# Substitutions in a minibinder against Bordetella EnvC

The surface that this minibinder covers on EnvC, a murein hydrolase activator from Bordetella, is built from β-strands and their connecting loops. It presents a patch of valine, phenylalanine and methionine side chains, along with several arginines and acidic residues. The 93-residue binder meets it with its second and third helices and the loop between them.

Target sequence: MRGAVIGRFGKAREGGGQWRGLFIRSDSGSPVKAIASGRVVFSEWMRGFGNLLIVDHGDAYLSIYGNNDSLLKQVGQAVDGGETIATVGNTGGNPESGLYFEIRHKGNPIDPLSWASLK

Starting binder sequence: QSPMEILLSNAITRNFYYTAQIYFEAYEKLSEKGLYTLSELEKDIKRLFKRYKKMLVKEVKRTGTIASKIHLFLLKQYYGKLQKRIEELKKEE

A model of the two together, with the target as the first chain:
């Protein structure tokens, strides 16, 4: 997914604290694509994240996709890298439409830009 | 091998562990704004536990292995720790 990055890992965010991932502005309904192959382990609404999808990539890596309008995968489903898994929305309390994206290793957020390209 | 290492070695118990942590992080961020209460967090963690327990009980019934039974036991023990953590937070209110 391509779009303007308006929240960056480690930078101050509106409302306090720091970004633990990326916020990528994009039009509502735009495809959200899996960063790598894996298996869906969470696919529902969560307070503070909106419609939230989590993919387990093995080796204690998770990718996290928030603020979605719709979730196209269910828990237990396998996904391929680049596969559309959700659509962009504004469900996470952010007034702008876009994707909230995190990568975690062993439960700790890491800089997603050091991990992989965004599409 | 520690109990935590065993808990994290199974996909169901590992994902409960990490997803529960994300719920607690959401609570910590939103509680000062009045947007997420301990009562709501407790309900969300219980709902998450029930889903993962159901999946793991099915795995135990399907396989019958000692490992699957240990993972179910550790899931229940970890949920007990989360309940205790929530009760401690309630005392601080």
């Amino acid at each position: 997914m391509r779009g303007a990055v308006i929240g960056r890992f480690g930078k101050a965010r509106e409302g306090g604290g720091q970004w633990r991932g990326l916020f990528i502005r994009s039009d509502s309904g735009s495809p959200v694509k899996a960063i790598a192959s894996g298996r869906v382990v969470f696919s529902e609404w969560m307070r503070g994240f909106g419609n939230l999808l989590i993919v387990d990539h093995g080796d204690a890596y998770l990718s996290i996709y928030g603020n979605n309008d719709s979730l196209l995968k269910q828990v237990g489903q396998a996904v391929d890298g680049g596969e559309t898994i959700a659509t962009v929305g504004n469900t996470g309390g952010n007034p702008e439409s876009g994707l909230y994206f995190e990568i975690r290793h062993k439960g700790n957020p890491i800089d997603p830009l050091s991990w992989a390209s965004l599409k | 091998q520690s109990p935590m290492e065993i808990l994290l070695s199974n996909a169901i118990t590992r994902n409960f562990y990490y997803t529960a942590q994300i719920y607690f992080e959401a609570y910590e961020k939103l509680s000062e704004k009045g947007l997420y209460t301990l009562s709501e967090l407790e309900k969300d963690i219980k709902r998450l536990f029930k889903r993962y327990k159901k999946m793991l009980v099915k795995e135990v019934k399907r396989t019958g292995t000692i490992a699957s039974k240990i993972h179910l036991f550790l899931l229940k023990q970890y949920y007990g720790k989360l309940q205790k953590r929530i009760e401690e937070l309630k005392k601080e209110e």

All structures and binding changes described here come from computational modelling rather than measurement. Each variant is made from the best design so far, called the reference, and is compared with it. The starting binder is the first reference, and substitutions always refer to binder positions.

## 1. p.Tyr23Leu

Grafting p.Tyr23Leu onto the reference is predicted to loosen its grip on the target. Binder Tyr23, in helix 2, rests against target Phe42 and Met46. Leucine keeps only the methionine contact, probably because it lacks the reach and flat face of a ring. Elsewhere, binder Tyr18 leaves target Leu62, while binder Arg51 meets target Val75. Tyrosine stays.

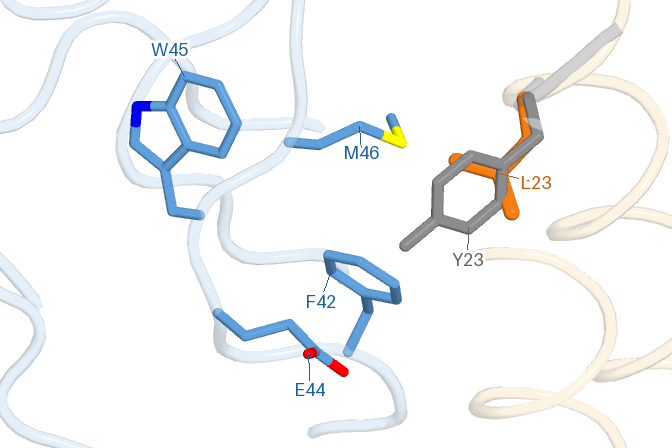
The p.Tyr23Leu site with target Phe42, Glu44, Trp45 and Met46, showing the old side chain in gray, the new one in orange and target residues in blue. Here and below, any dashes link polar atoms that lie close in one sampled model; the text follows the consensus of the predictions, so the two can differ.

## 2. p.Ala26Gly

In terms of predicted binding, p.Ala26Gly makes the binder inferior to the reference. The methyl group of Ala26, in helix 2, grazes target Arg47 and Phe49, whereas glycine makes no lasting contact. Glycine also tends to destabilize helices, so both packing and helix stability may suffer. The substitution is dropped.

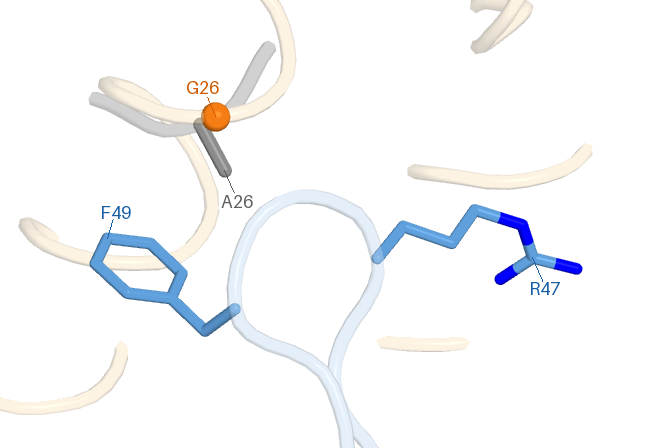
The p.Ala26Gly site beside target Arg47 and Phe49.

## 3. p.Asp44Lys

Think of p.Asp44Lys as a downgrade to predicted binding. Asp44, in helix 3, forms a salt bridge with target Arg47, and lysine trades this for a hydrogen bond to the backbone of target Trp45. Binder Ala26 gains packing against target Phe49, and the backbone of binder Leu35 hydrogen-bonds to target Arg47, but binder Tyr18 and Glu40 lose packing against target Leu62 and Arg47, respectively. Reversing a charge beside an arginine plausibly outweighs the gains. Aspartate stays.

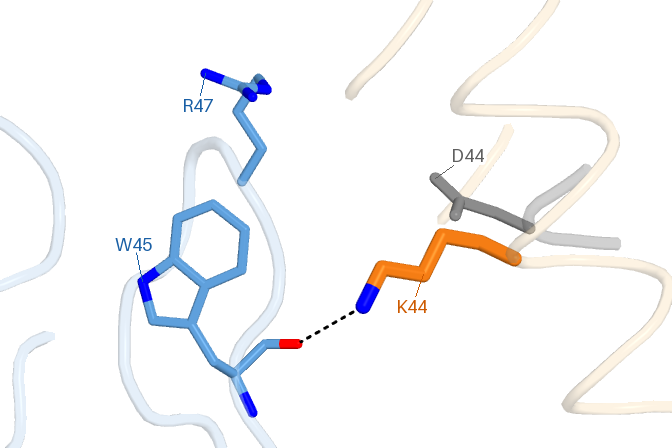
The p.Asp44Lys site with target Trp45 and Arg47.

## 4. p.Ala26Phe

The binder with p.Ala26Phe is predicted to be a far weaker hit than the reference. Alanine sits lightly against target Arg47 and Phe49, but with phenylalanine the model cannot place the binder reliably. The rigid ring may be too large for this space, although no dependable structure is available to show it. The reference is unchanged.

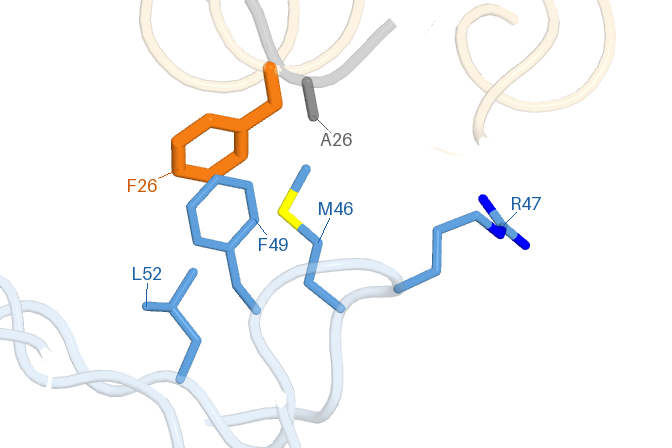
The p.Ala26Phe site among target Met46, Arg47, Phe49 and Leu52.

## 5. p.Ala26Gln + p.Leu56Met

The expected effect of p.Ala26Gln + p.Leu56Met on affinity is beneficial. Where alanine only brushes the surface, Gln26 lies against target Phe49 and hydrogen-bonds to the backbone of target Arg47. A slender, flexible chain with a polar tip seems suited to this loop. Binder position 56, in helix 3, has no persistent target contact before or after, while binder Leu7 gains one with target Arg39.

The contacts point toward glutamine, but the pairing prevents assigning credit. Both substitutions enter the reference.

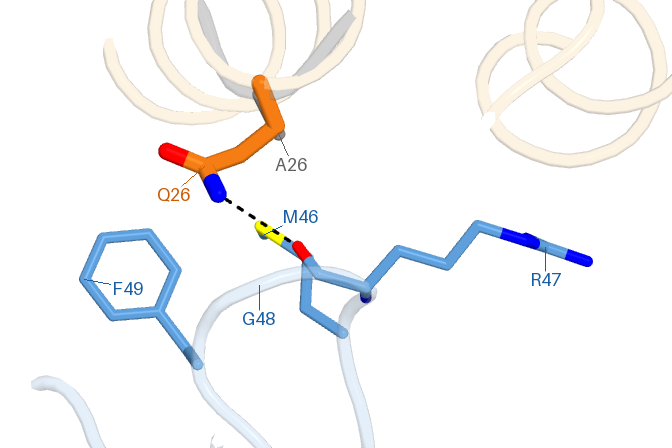
The p.Ala26Gln site with target Met46, Arg47, Gly48 and Phe49.

## 6. p.Ile22Arg

The model suggests that p.Ile22Arg leaves affinity far lower than before. Ile22, in helix 2, nestles against target Met46, Phe49 and Arg104. The arginine variant has no trustworthy bound arrangement. A likely reason is that it brings a long, positively charged side chain into a largely nonpolar site already bordered by an arginine. Isoleucine stays.

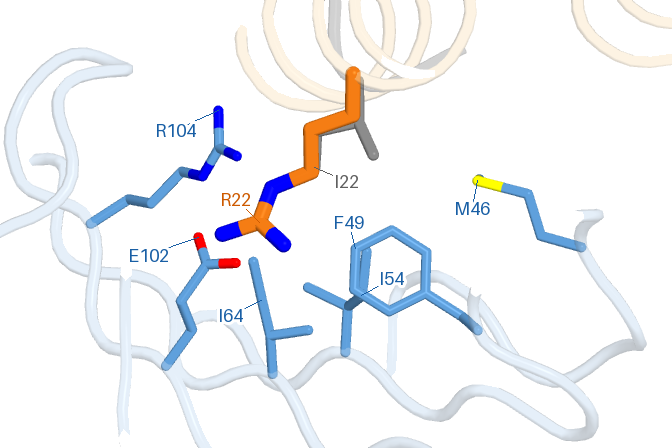
The p.Ile22Arg variant laid onto the earlier design's pose, with target Met46, Phe49, Ile54, Ile64, Glu102 and Arg104.

## 7. p.Tyr23Trp

Grafting p.Tyr23Trp onto the reference greatly loosens its modelled grip. Like tyrosine, tryptophan contacts target Phe42 and Met46, and the only loss is between binder Leu7 and target Arg39. These contacts do not explain so large a drop. Taken with the leucine result, it suggests that the site is sensitive to shape as well as hydrophobicity. Tyrosine is retained.

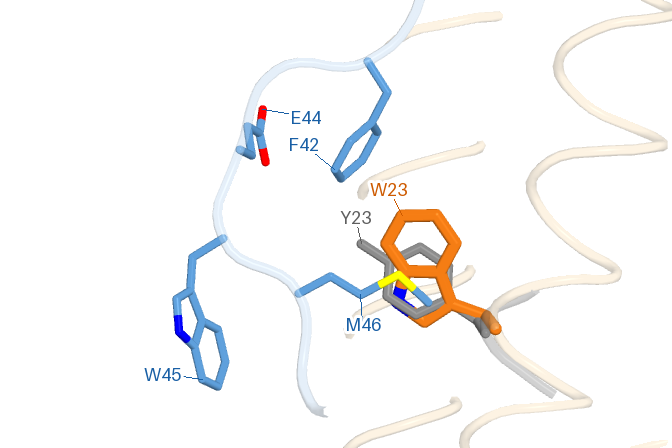
The p.Tyr23Trp site with target Phe42, Glu44, Trp45 and Met46.

## 8. p.Leu38Ala

In terms of computed binding, p.Leu38Ala makes the binder far superior to the reference. Neither leucine nor alanine at this helix 3 position holds a contact with the target, and binder Leu7 loses its contact with target Arg39. The interface contacts therefore leave the gain unexplained, although an indirect effect on how the helices settle is possible. Ala38 joins Gln26 and Met56 in the reference.

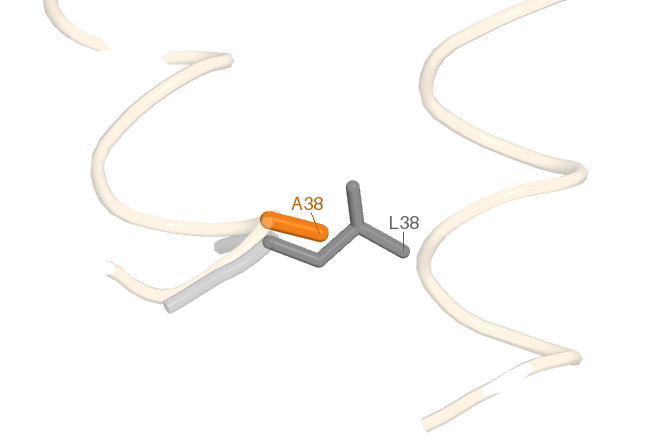
The p.Leu38Ala site, with no target residue near enough to be drawn.

## 9. p.Asp44Gln + p.Arg47Met

Think of p.Asp44Gln + p.Arg47Met as a predicted downgrade to binding. In helix 3 of the reference, binder Asp44 pairs with target Arg47, and binder Arg47 pairs with target Glu44. The neutral replacements remove these salt bridges: Gln44 merely skims target Trp45, and Met47 finds no regular partner. Binder Glu40 also loses its packing against target Arg47. Poorer charge matching is a reasonable explanation, though the share of each substitution is unknown. Neither is kept.

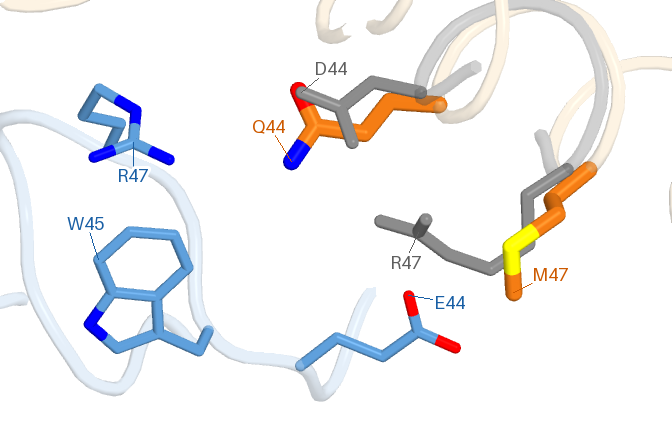
The p.Asp44Gln + p.Arg47Met sites with target Glu44, Trp45 and Arg47.

## 10. p.Leu30Gln + p.Tyr36Asn

The binder with p.Leu30Gln + p.Tyr36Asn is modelled as a far weaker hit than the reference. Leu30 in helix 2 and Tyr36 in the following loop both lie against target Arg47, as do their replacements. The backbone of binder Leu35 gains a hydrogen bond to that arginine, while binder Glu40 loses packing against it. The amides may cover the arginine's hydrocarbon stem less well, but the contacts alone hardly account for the size of the loss. Both substitutions are dropped.

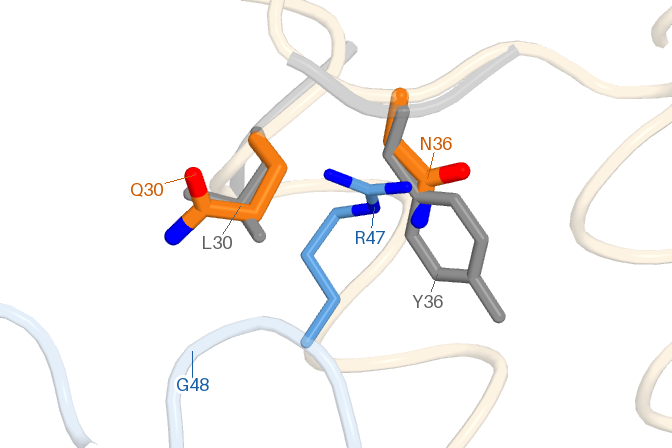
The p.Leu30Gln + p.Tyr36Asn sites beside target Arg47 and Gly48.

## 11. p.Tyr23Val

The predicted effect of p.Tyr23Val on affinity is detrimental. Like leucine, valine keeps target Met46 but gives up Phe42, and binder Tyr18 again leaves target Leu62. Binder Lys29 also comes near the like charge of target Arg20. Tyrosine, which stays, appears to span this site better than either the smaller aliphatic residues or the bulkier tryptophan.

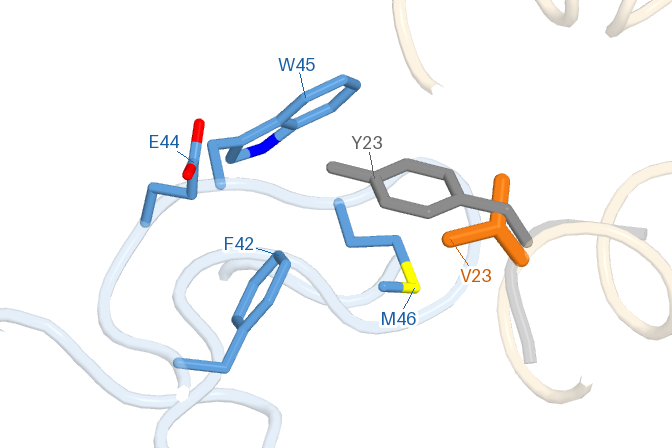
The p.Tyr23Val site with target Phe42, Glu44, Trp45 and Met46.

## 12. p.Tyr18Ser + p.Gln26Val

The model suggests that p.Tyr18Ser + p.Gln26Val leaves affinity much lower than before. Tyr18, in helix 2, lies across target Leu62, Lys106 and Gly107, whereas serine only just reaches Leu62 and Gly107. Val26 contacts target Arg47 and Phe49 but has no amide to hydrogen-bond with the target backbone. Binder Arg14 gains contact with target Ala60, and binder Arg51 loses target Val75. The missing ring, the missing hydrogen bond or both could be responsible. The reference stands.

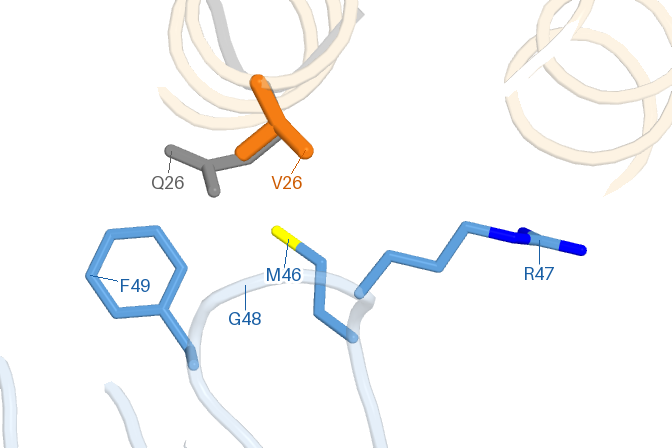
The p.Gln26Val site with target Met46, Arg47, Gly48 and Phe49.

## 13. p.Ile22Val

Grafting p.Ile22Val onto the reference leaves its predicted grip about the same. Valine, shorter by a carbon, still meets target Met46 and Phe49 but no longer reaches Arg104. Set beside the arginine variant, this suggests that nonpolar packing against the methionine and phenylalanine is the main job of position 22. With no clear gain, the reference keeps isoleucine.

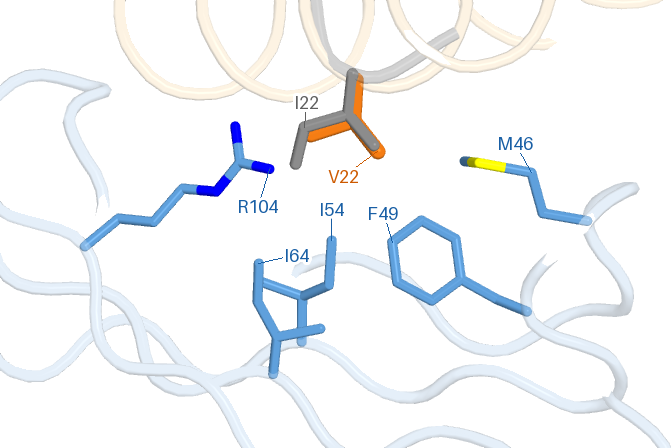
The p.Ile22Val site among target Met46, Phe49, Ile54, Ile64 and Arg104.

## 14. p.Asn15Glu + p.Glu40Arg

In terms of expected binding, p.Asn15Glu + p.Glu40Arg makes the binder far inferior to the reference. Asn15, in helix 2, touches target Val41 and hydrogen-bonds to target Asp56. Glutamate keeps the valine contact and gains a salt bridge with target Arg39, but puts negative charge beside Asp56. In helix 3, Arg40 still lies against target Arg47, with like charges replacing the salt bridge made by Glu40.

Binder Tyr18 and Arg51 also lose target Leu62 and Val75, respectively. Repulsion at either substituted site could contribute, and neither change is kept.

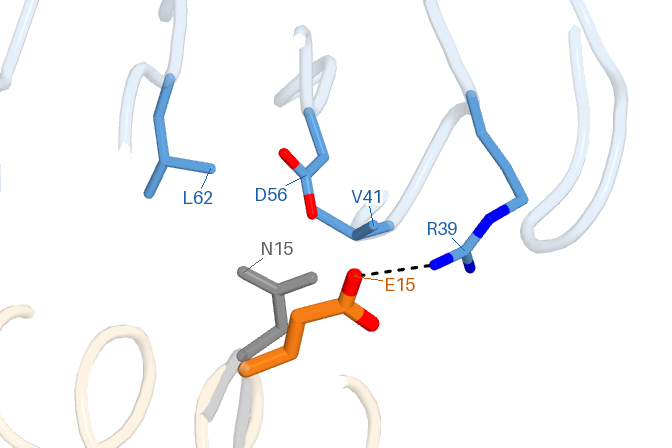
The p.Asn15Glu site with target Arg39, Val41, Asp56 and Leu62.

## 15. p.Tyr36Trp

Think of p.Tyr36Trp as a downgrade to modelled binding. Either ring at this loop position leans on target Arg47, and no other contact changes, so the cause is unclear. Aromatic rings often stack well with arginine, but the larger indole may fit this loop less comfortably. Tyrosine stays.

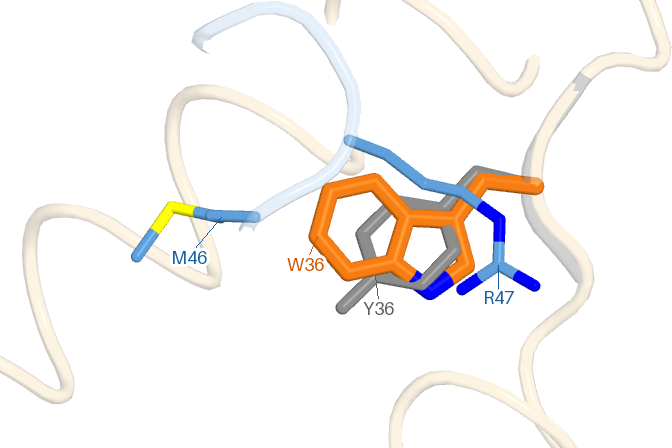
The p.Tyr36Trp site beside target Met46 and Arg47.

## 16. p.Ile22Arg + p.Leu30Ser

The binder with p.Ile22Arg + p.Leu30Ser is expected to be a much weaker hit than the reference. Ile22 normally contacts target Met46, Phe49 and Arg104, and Leu30 covers target Arg47. With both replaced, the model settles on no reliable complex. Arg22 alone behaves this way in variant 6, so the result says little about serine at position 30. Both are discarded.

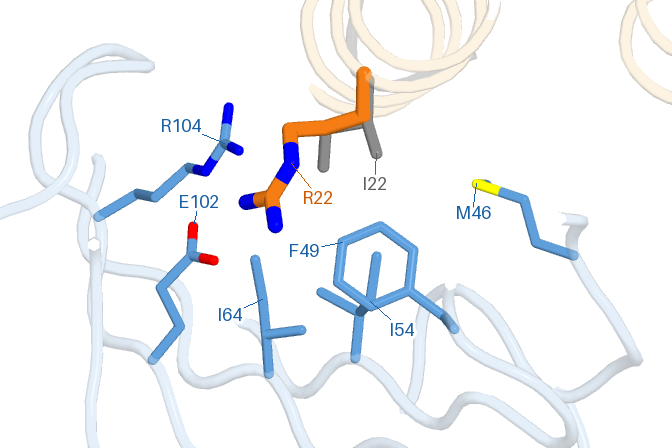
The p.Ile22Arg site, with the variant laid onto the earlier design's pose, near target Met46, Phe49, Glu102 and Arg104.

## 17. p.Thr19Ile

The computed effect of p.Thr19Ile on affinity is beneficial. Thr19, in helix 2, contacts target Phe42, and isoleucine keeps that contact while extending to target Val41. Both residues branch at the β-carbon, but isoleucine carries an ethyl group in place of the hydroxyl, which probably suits this nonpolar stretch of strand better. Ile19 enters the reference.

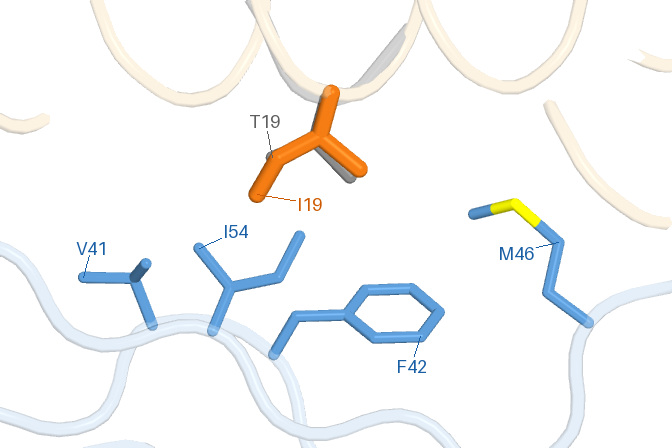
The p.Thr19Ile site with target Val41, Phe42, Met46 and Ile54.

## 18. p.Tyr36Gln

The model suggests that p.Tyr36Gln leaves affinity about where it was. Glutamine takes over the loop's contact with target Arg47, so a ring does not appear essential here. That arginine loses its packing with binder Glu40 and its salt bridge with binder Asp44 at no evident cost, a caution against blaming the earlier position 44 results on that bridge alone. The reference keeps tyrosine.

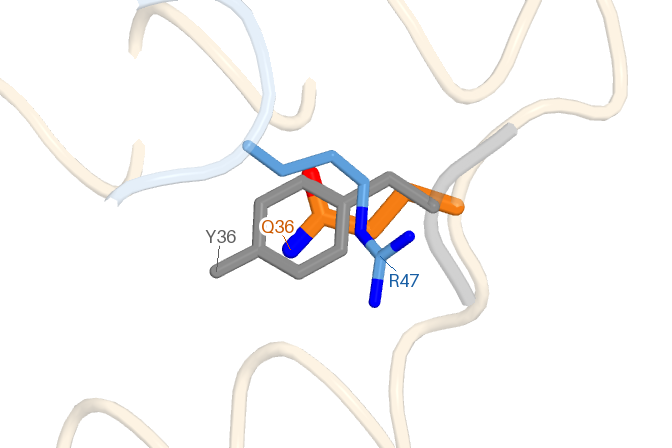
The p.Tyr36Gln site beside target Arg47.

## The resulting design

The best design is variant 17, which carries p.Thr19Ile + p.Ala26Gln + p.Leu38Ala + p.Leu56Met. It is predicted to bind far better than the starting binder, and its interface is modelled with confidence.

Final binder sequence: QSPMEILLSNAITRNFYYIAQIYFEQYEKLSEKGLYTASELEKDIKRLFKRYKKMMVKEVKRTGTIASKIHLFLLKQYYGKLQKRIEELKKEE

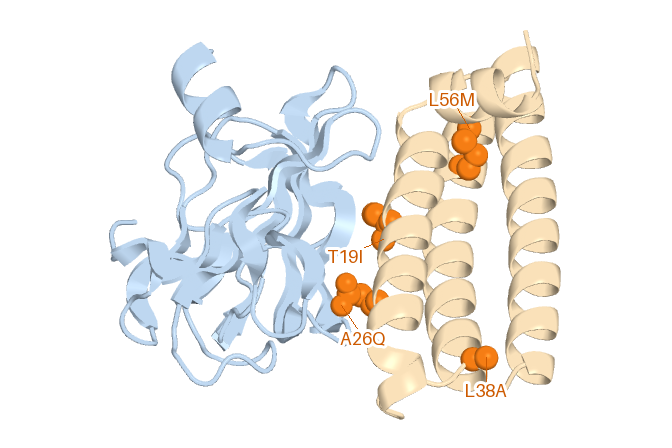
The whole final complex, with the target in pale blue, the binder in pale orange and side chains that differ from the start as orange spheres.

## What this target wants from a binder

The predictions favor closely fitted side chains along helix 2, covering target Val41, Phe42, Met46 and Phe49. This means isoleucine at binder position 19, isoleucine or valine at 22, and tyrosine at 23. Paired substitutions give less direct support to Asn15, Tyr18, Leu30 and Gln26, the last combining packing with a hydrogen bond to the target backbone.

Around this patch, the favored design matches charges. Binder Glu40 and Asp44 face target Arg47, binder Arg47 and Arg51 face target Glu44, and binder Glu25 faces target Arg20 and Arg104, although positions 25 and 51 are untested. Tyrosine or glutamine serves at loop position 36, and alanine is strongly preferred to leucine at 38 despite making no direct contact.

The predictions argue against arginine at 22, glycine or phenylalanine at 26, smaller aliphatic residues at 23, and tryptophan at 23 or 36. They also disfavor variants that place like charges beside target Arg47 or Asp56.